# Substitutions in a nanobody against holo-[acyl-carrier-protein] synthase

The target is a bacterial holo-[acyl-carrier-protein] synthase: MIVGLGIDLAEVPRIRASMERYGERFLARIYTEAERRYCATKRYPEQNLAARFAAKEAAAKALGTGISRGVGWQDLEVQRTPGRPPQMVLHGRARVLADALGVARISLSVTHTDAYATAVVIFEGMAP

The starting nanobody, numbered sequentially along its chain, is: QVQLVESGGGLVQAGDSLRLSCAASGLIFSLYEMGWFRQAPGREREFVASIWSSGTTFYGTDSVKGRFAISRDNAKNTMYLQMNSLKPEDTAVYYCAAVSESSVNLDFSYWGQGTQVTVSS

Here is the predicted structure of the unmutated complex.
């Protein structure tokens, strides 16, 4: 049973502009160290950062809170295992809220171009 | 009403140390990133340092790294800037600033009136 759904679209140039304007403050606010290390290895780091930004926003929408009420950006981590698709992992307050909603499975899909990144997050509970 | 009040500025000699303080009221201090900026006459305002409620710190230029240290005391709603090995080029008005840690826009939204620091050679 679907108990939450979120979608988000992020503009890659806005991510680039934020990196240029704020530097490490921006990256440290939004991304975990693991996410930053992964994206830094990519040919197009900004596209990969935008995808994770969109994924975090989508997850926050699926929780029903947005980035608020104790849910922080780094509580919504995109993890990557080589050879596997990205996975959404919830920490802290986000994990607590997801457990309260009965979330048993999280599905994440992302795609990006040079201009946009989009992400969809689905929370599923146990089957009836 | 949010208020940020700087103190600890003054006239010192090159090589001296100063500690600036910023007392904050009208906000939930533990929810805010706090920062120091400075502006010398005829120059644009310059980012000096900032600190998260968690204690994570950021510094603007290499010229202040290793000489300046930002800190905060959440129980006292106060942020500090310890300035060591002061140089004449550190002469400026120093501003305290704050931005909500929940904001996507990282521009600082609250500002103090500033405190003058003058370093003579």
């Amino acid at each position: 049973m679907i108990v939450g759904l979120g979608i988000d679209l992020a503009e890659v140039p806005r991510i680039r502009a934020s990196m240029e304007r704020y530097g490490e403050r921006f990256l440290a606010r939004i991304y975990t160290e693991a996410e930053r290390r992964y994206c830094a290895t990519k040919r197009y780091p900004e596209q990969n950062l935008a995808a994770r930004f969109a994924a975090k926003e989508a997850a926050a929408k699926a929780l029903g809170t947005g980035i608020s009420r104790g849910v922080g950006w780094q509580d919504l981590e995109v993890q990557r295992t080589p050879g596997r698709p990205p996975q959404m992992v919830l920490h802290g307050r986000a994990r607590v809220l997801a457990d309260a909603l009965g979330v048993a499975r999280i599905s994440l899909s992302v795609t990006h171009t040079d201009a946009y990144a989009t992400a969809v997050v689905i929370f599923e509970g146990m089957a009836p | 009403q949010v208020q940020l009040v700087e103190s600890g500025g003054g006239l010192v000699q090159a090589g001296d140390s100063l500690r600036l303080s910023c007392a904050a009221s009208g906000l939930i201090f533990s929810l805010y990133e706090m920062g120091w900026f400075r502006q010398a006459p005829g120059r644009e305002r310059e980012f000096v340092a900032s600190i998260w409620s968690s204690g994570t710190t950021f510094y603007g230029t290499d010229s202040v790294k290793g000489r300046f240290a930002i800190s905060r005391d959440n129980a006292k709603n106060t942020m500090y800037l310890q300035m060591n090995s002061l140089k004449p080029e550190d002469t400026a008005v120093y501003y305290c600033a704050a931005v909500s840690e929940s904001s996507v826009n990282l521009d600082f939204s609250y500002w103090g009136q500033g405190t003058q620091v003058t370093v003579s050679s």

All structures and binding outcomes here are computed predictions, not measurements.

## L106V

L106V appears strongly unfavorable to predicted binding when placed in the template, the best design so far and at this point the starting nanobody. In the binder's CDR3 loop, L106 nestles against target residues Y22, R25, F26 and R29 and makes a backbone hydrogen bond with R25. With valine, no reliable bound structure emerges. Shorter and branched nearer the backbone, it probably cannot fit this helical surface as leucine does.

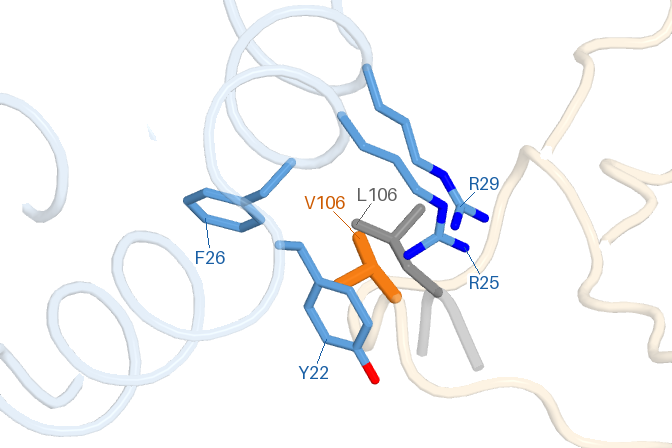
L106V beside target residues Y22, R25, F26 and R29, with the old side chain in gray, the new one in orange and the target's residues in blue. The close-ups each come from a single predicted structure, whose polar contacts are dashed; the text counts only contacts that most of the models share.

## E101W

Think of E101W as a large downgrade to predicted binding. The CDR3 glutamate only grazes target R29, yet the tryptophan design cannot be placed on the target with confidence. So little direct contact is at stake that the likelier cause is a bulky ring disturbing the loop or its approach to the target.

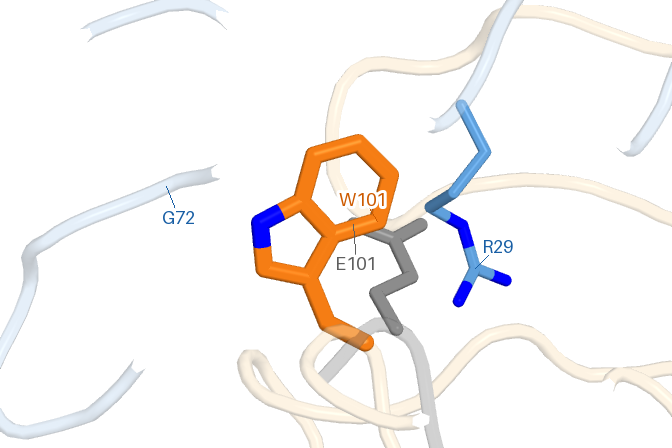
E101W with target residues R29 and G72.

## D107I

The D107I variant is predicted to be a far weaker binder than the template. D107, in CDR3, forms a salt bridge with target R21 and both hydrogen-bonds to and rests against target Y22. An isoleucine side chain offers neither charge nor a hydrogen-bond acceptor, which plausibly explains why this design has no convincing bound arrangement.

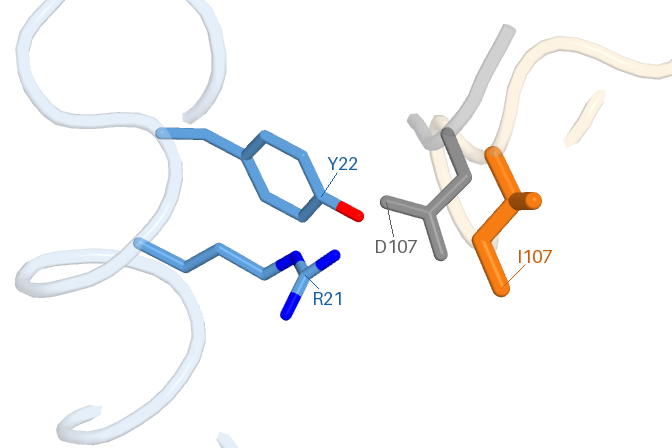
D107I with target residues R21 and Y22.

## N105W

Computed binding with N105W worsens sharply. The template's asparagine, also in CDR3, hydrogen-bonds to target Y22, whereas the tryptophan design yields no trustworthy complex. A large indole is presumably unable to reproduce the geometry of that small polar contact.

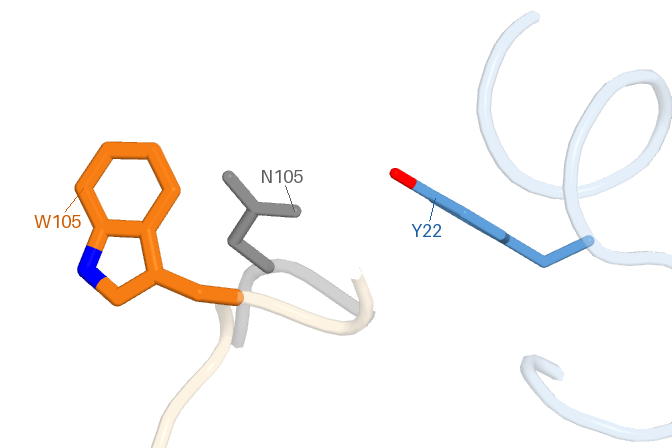
N105W with target residue Y22.

## D107N

The D107N mutant is expected to bind the target less avidly than the template. Asparagine is shaped like aspartate and could still hydrogen-bond to target Y22, but it cannot form the salt bridge with target R21. Its actual contacts are uncertain. The loss is smaller than with isoleucine, suggesting that both polar shape and negative charge contribute here.

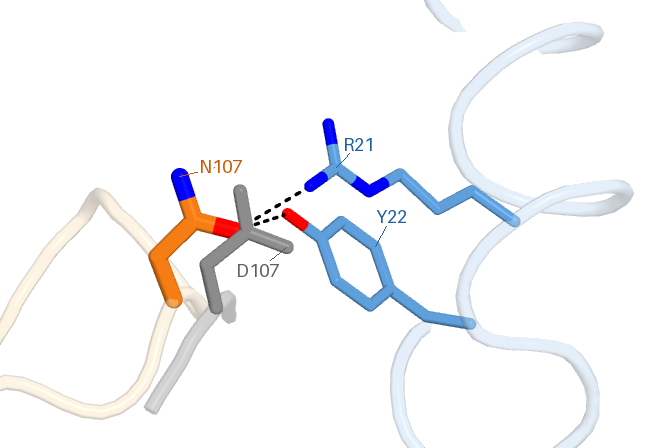
D107N with target residues R21 and Y22.

## E101P

Following E101P, the target is predicted to be bound worse than by the template. Where glutamate merely brushes target R29, proline makes backbone hydrogen bonds with R29 and W73. Binder I28 and L31 also reach target R69 and G70, respectively, and binder L106 gains a backbone hydrogen bond with target Y22.

Against these gains, binder E33 loses its salt bridge with target R29, and binder F47 and D107 lose their respective packing against target R25 and Y22. The rigid proline seems to shift the interface, trading established contacts for less valuable ones.

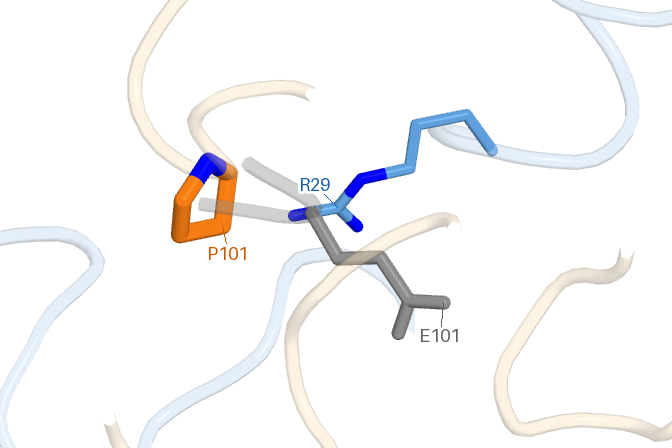
E101P with target residue R29.

## V99E

Placed in the template, V99E seems unfavorable to modelled binding. V99 in CDR3 has only marginal contact with target R25 and R29. Although glutamate complements their charge, the design has no well-defined position on the target. A nearby opposite charge may not repay the cost of stripping water from a carboxylate unless the geometry also fits.

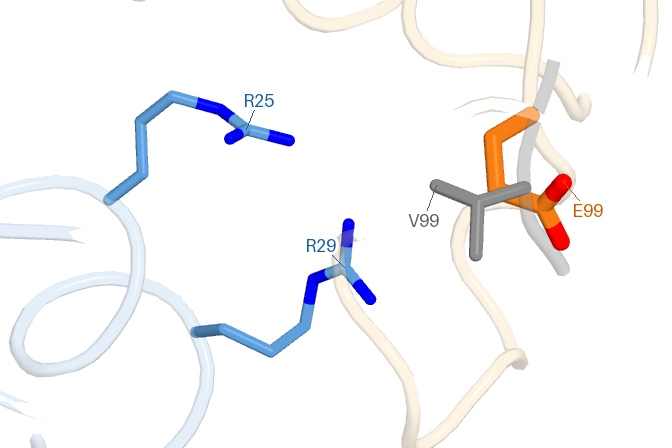
V99E with target residues R25 and R29.

## S50L

S50L amounts to a major downgrade in predicted binding. This CDR2 serine hydrogen-bonds to target R25, which binder E33, F47, F58, L106 and F108 also surround. Leucine gives no dependable complex, probably because it removes the hydroxyl and adds bulk in a crowded place.

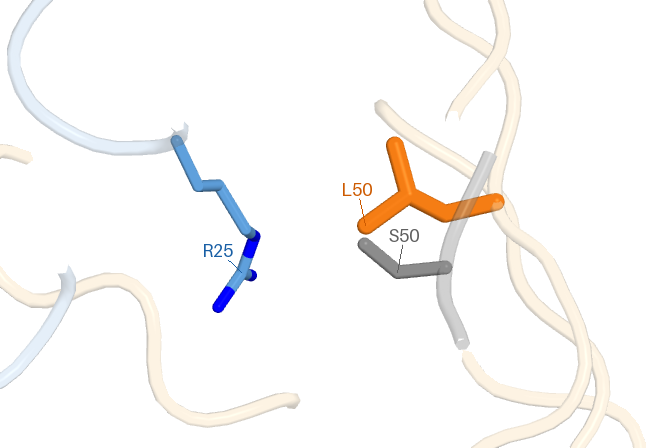
S50L with target residue R25.

## F108Y

The F108Y variant is computed to be a weaker binder than the template. F108 in CDR3 lies against target R25, while the contacts of tyrosine cannot be assigned with confidence. The only chemical difference is a hydroxyl, which may lack room or a hydrogen-bonding partner.

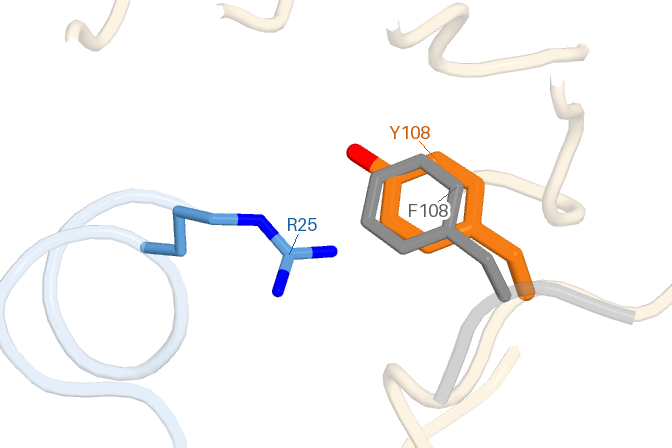
F108Y with target residue R25.

## S103R

Predicted binding with S103R holds at about the template's level. Serine and arginine both make a backbone hydrogen bond with target R29 from this CDR3 position, which may explain the tolerance for so different a side chain. Binder L106 gains a backbone hydrogen bond with target Y22, to no evident benefit. The starting nanobody remains the template.

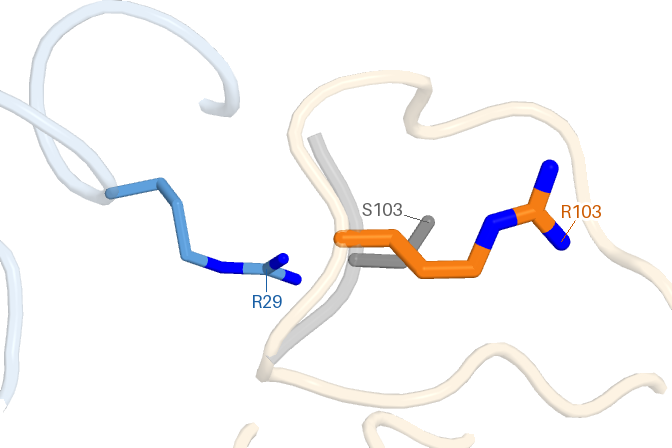
S103R with target residue R29.

## E101G

The E101G mutant is expected to bind more avidly than the template, and it becomes the new template. Glutamate's glancing contact with target R29 gives way to a backbone hydrogen bond, and binder L106 gains one with target Y22. Meanwhile, binder F47 and W52 lose their packing against target R25 and A28, respectively.

Both new bonds also appear with E101P, so they cannot alone explain the gain. Glycine may let the loop settle without tryptophan's bulk or proline's constraint, and unlike proline it preserves the salt bridge between binder E33 and target R29.

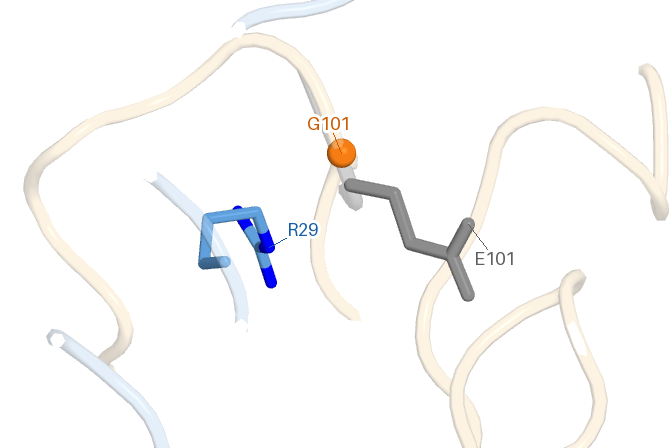
E101G with target residue R29.

## S103Y

After S103Y, the target is predicted to be held far more weakly than by the template. Tyrosine leans against target W73, but serine's backbone hydrogen bond with target R29 disappears, as does the one from binder G101. Since arginine is tolerated here in the starting nanobody, size alone is an unlikely cause. The stiff ring more probably displaces the loop from R29.

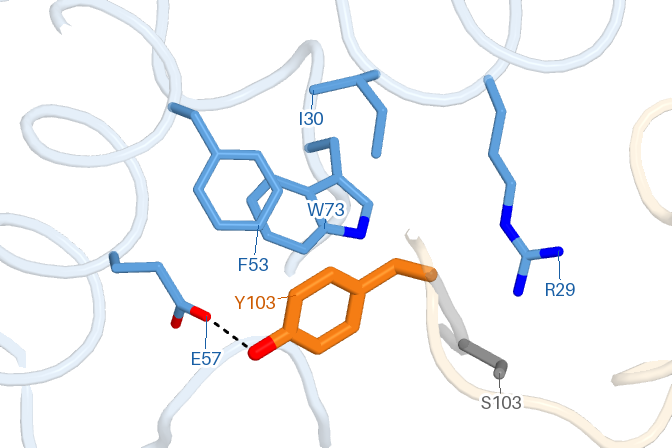
S103Y with target residues R29, I30, F53, E57 and W73.

## W52F

W52F appears highly favorable to computed binding, and it joins E101G in the template. Before the substitution, this CDR2 tryptophan only skims target R29, having lost its contact with target A28 when G101 was introduced. Phenylalanine sits against both residues. The smaller ring apparently fits more closely against the helix, where the alanine methyl and the arginine's aliphatic stem offer a nonpolar surface.

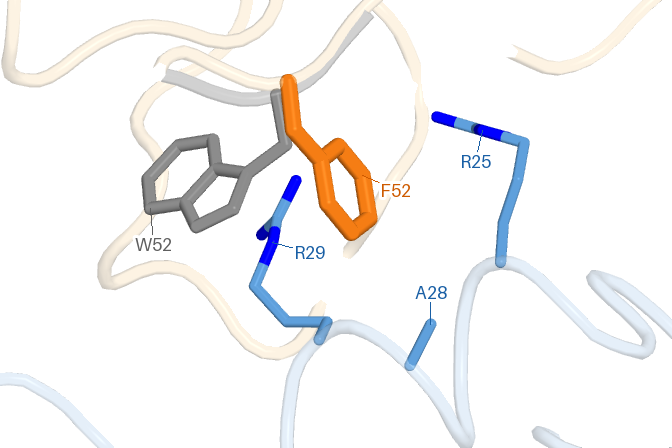
W52F with target residues R25, A28 and R29.

## L106F

Regard L106F as a severe downgrade to predicted binding. Phenylalanine keeps leucine's packing against target Y22, R25, F26 and R29 and even reaches I30. The backbone hydrogen bond with R25 survives, but that with Y22 does not. Together with L106V, this suggests a site matched to leucine, where a larger residue touches more of the target at the expense of backbone placement.

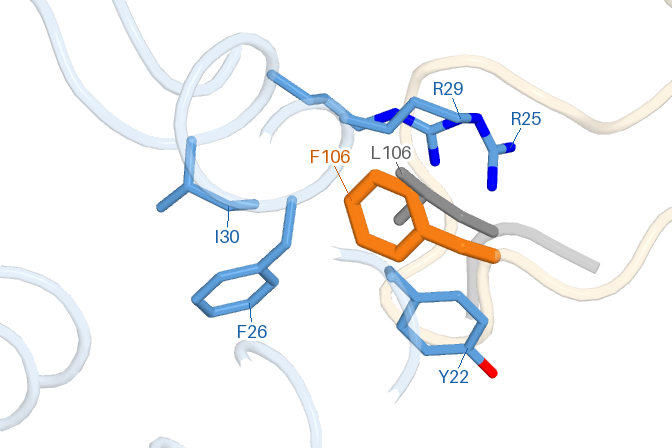
L106F with target residues Y22, R25, F26, R29 and I30.

## G101L

The G101L variant is essentially no different from the template in predicted binding, so glycine stays. Leucine exchanges the backbone hydrogen bond with target R29 for packing against the same residue, and the two may roughly balance. Glycine's flexibility is evidently not essential in this template. The poor results with tryptophan and proline may therefore reflect their rigid rings rather than a lack of room for any side chain.

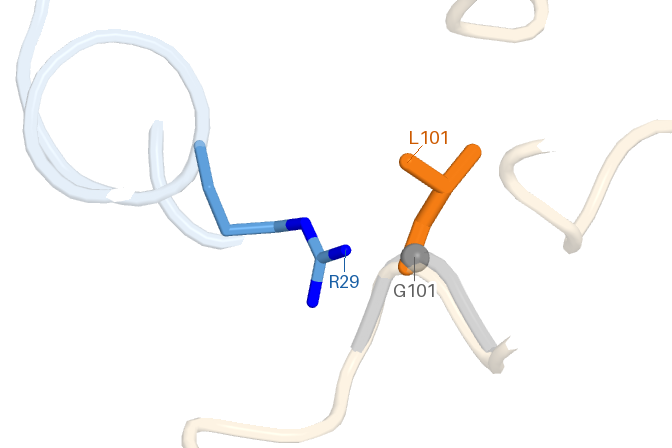
G101L with target residue R29.

## F58H

Modelled binding with F58H deteriorates greatly. F58 in CDR2 spans target E24, R25 and A28, whereas histidine retains only R25. Binder F52 picks up a contact with R25, but this does not make up the loss. The smaller, more polar imidazole seems a poor cover for this face of the helix.

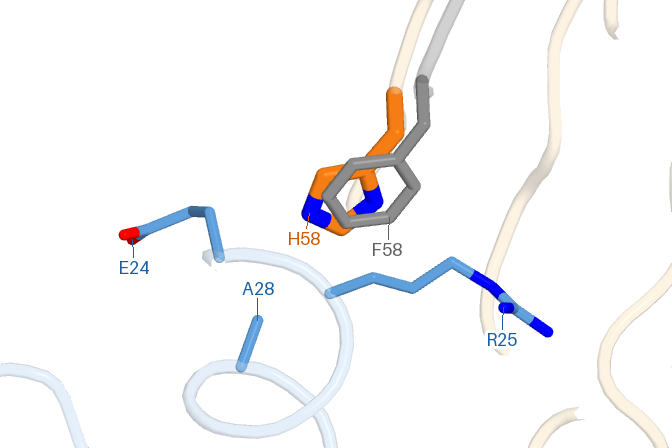
F58H with target residues E24, R25 and A28.

## S102Y

The S102Y mutant is predicted to bind the target more tightly than the template, and the substitution is kept. S102 in CDR3 touches target I67 and makes a backbone hydrogen bond with target W73. Tyrosine preserves both, extends the packing to target S68, and hydrogen-bonds to the backbone of target R69 and G70.

A ring tipped with a hydroxyl suits a loop that offers both surface to cover and accessible peptide groups. These additions seem to outweigh the loss of the backbone hydrogen bond between binder G101 and target R29.

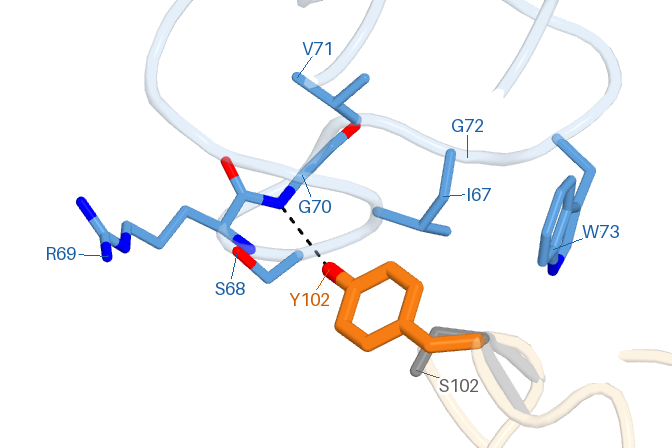
S102Y with target residues I67, S68, R69, G70, V71, G72 and W73.

## E101G, W52F and S102Y together

The best design overall carries E101G, W52F and S102Y. It is predicted to bind far better than the starting nanobody, and its interface is modelled with confidence.

Its sequence is: QVQLVESGGGLVQAGDSLRLSCAASGLIFSLYEMGWFRQAPGREREFVASIFSSGTTFYGTDSVKGRFAISRDNAKNTMYLQMNSLKPEDTAVYYCAAVSGYSVNLDFSYWGQGTQVTVSS

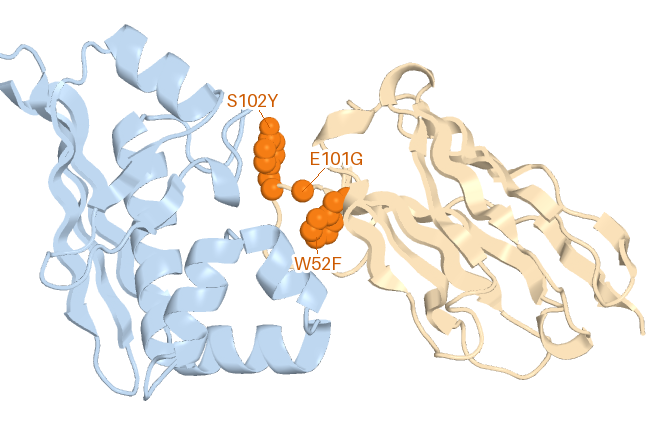
The whole final complex, with the target in pale blue, the binder in pale orange and the substitutions W52F, E101G and S102Y as orange spheres.

## What this target wants from a binder

The predictions favor a binder that meets the target's arginine-rich helical surface with well-placed acids and closely fitted nonpolar side chains. Binder E33 pairs with target R25 and R29, and binder D107 with target R21. Leucine is preferred to valine or phenylalanine at binder position 106, while phenylalanine is the best of the residues tried at 52, 58 and 108. The small polar S50 and N105 are worth keeping in the binder, although each is compared only with a bulkier replacement.

Beside this core, the predictions favor tyrosine at binder position 102, where it engages the target loop from I67 to G70. Binder V104, which is never varied, rests against target F53 and W73, and binder S100 and S103 hold target R29 through backbone hydrogen bonds. The binder has some latitude at 103, which accepts serine or arginine, and at 101, where glycine and leucine fare about equally.

The substitutions to avoid are those that remove the charge at 107, add an acid at 99, make the rings at 58 or 108 more polar, crowd position 50, put proline at 101, or place large aromatics at 101, 103 or 105. Extra contacts alone do not ensure better predicted binding: they appear to help when the salt bridges and the fit of binder L106 remain intact.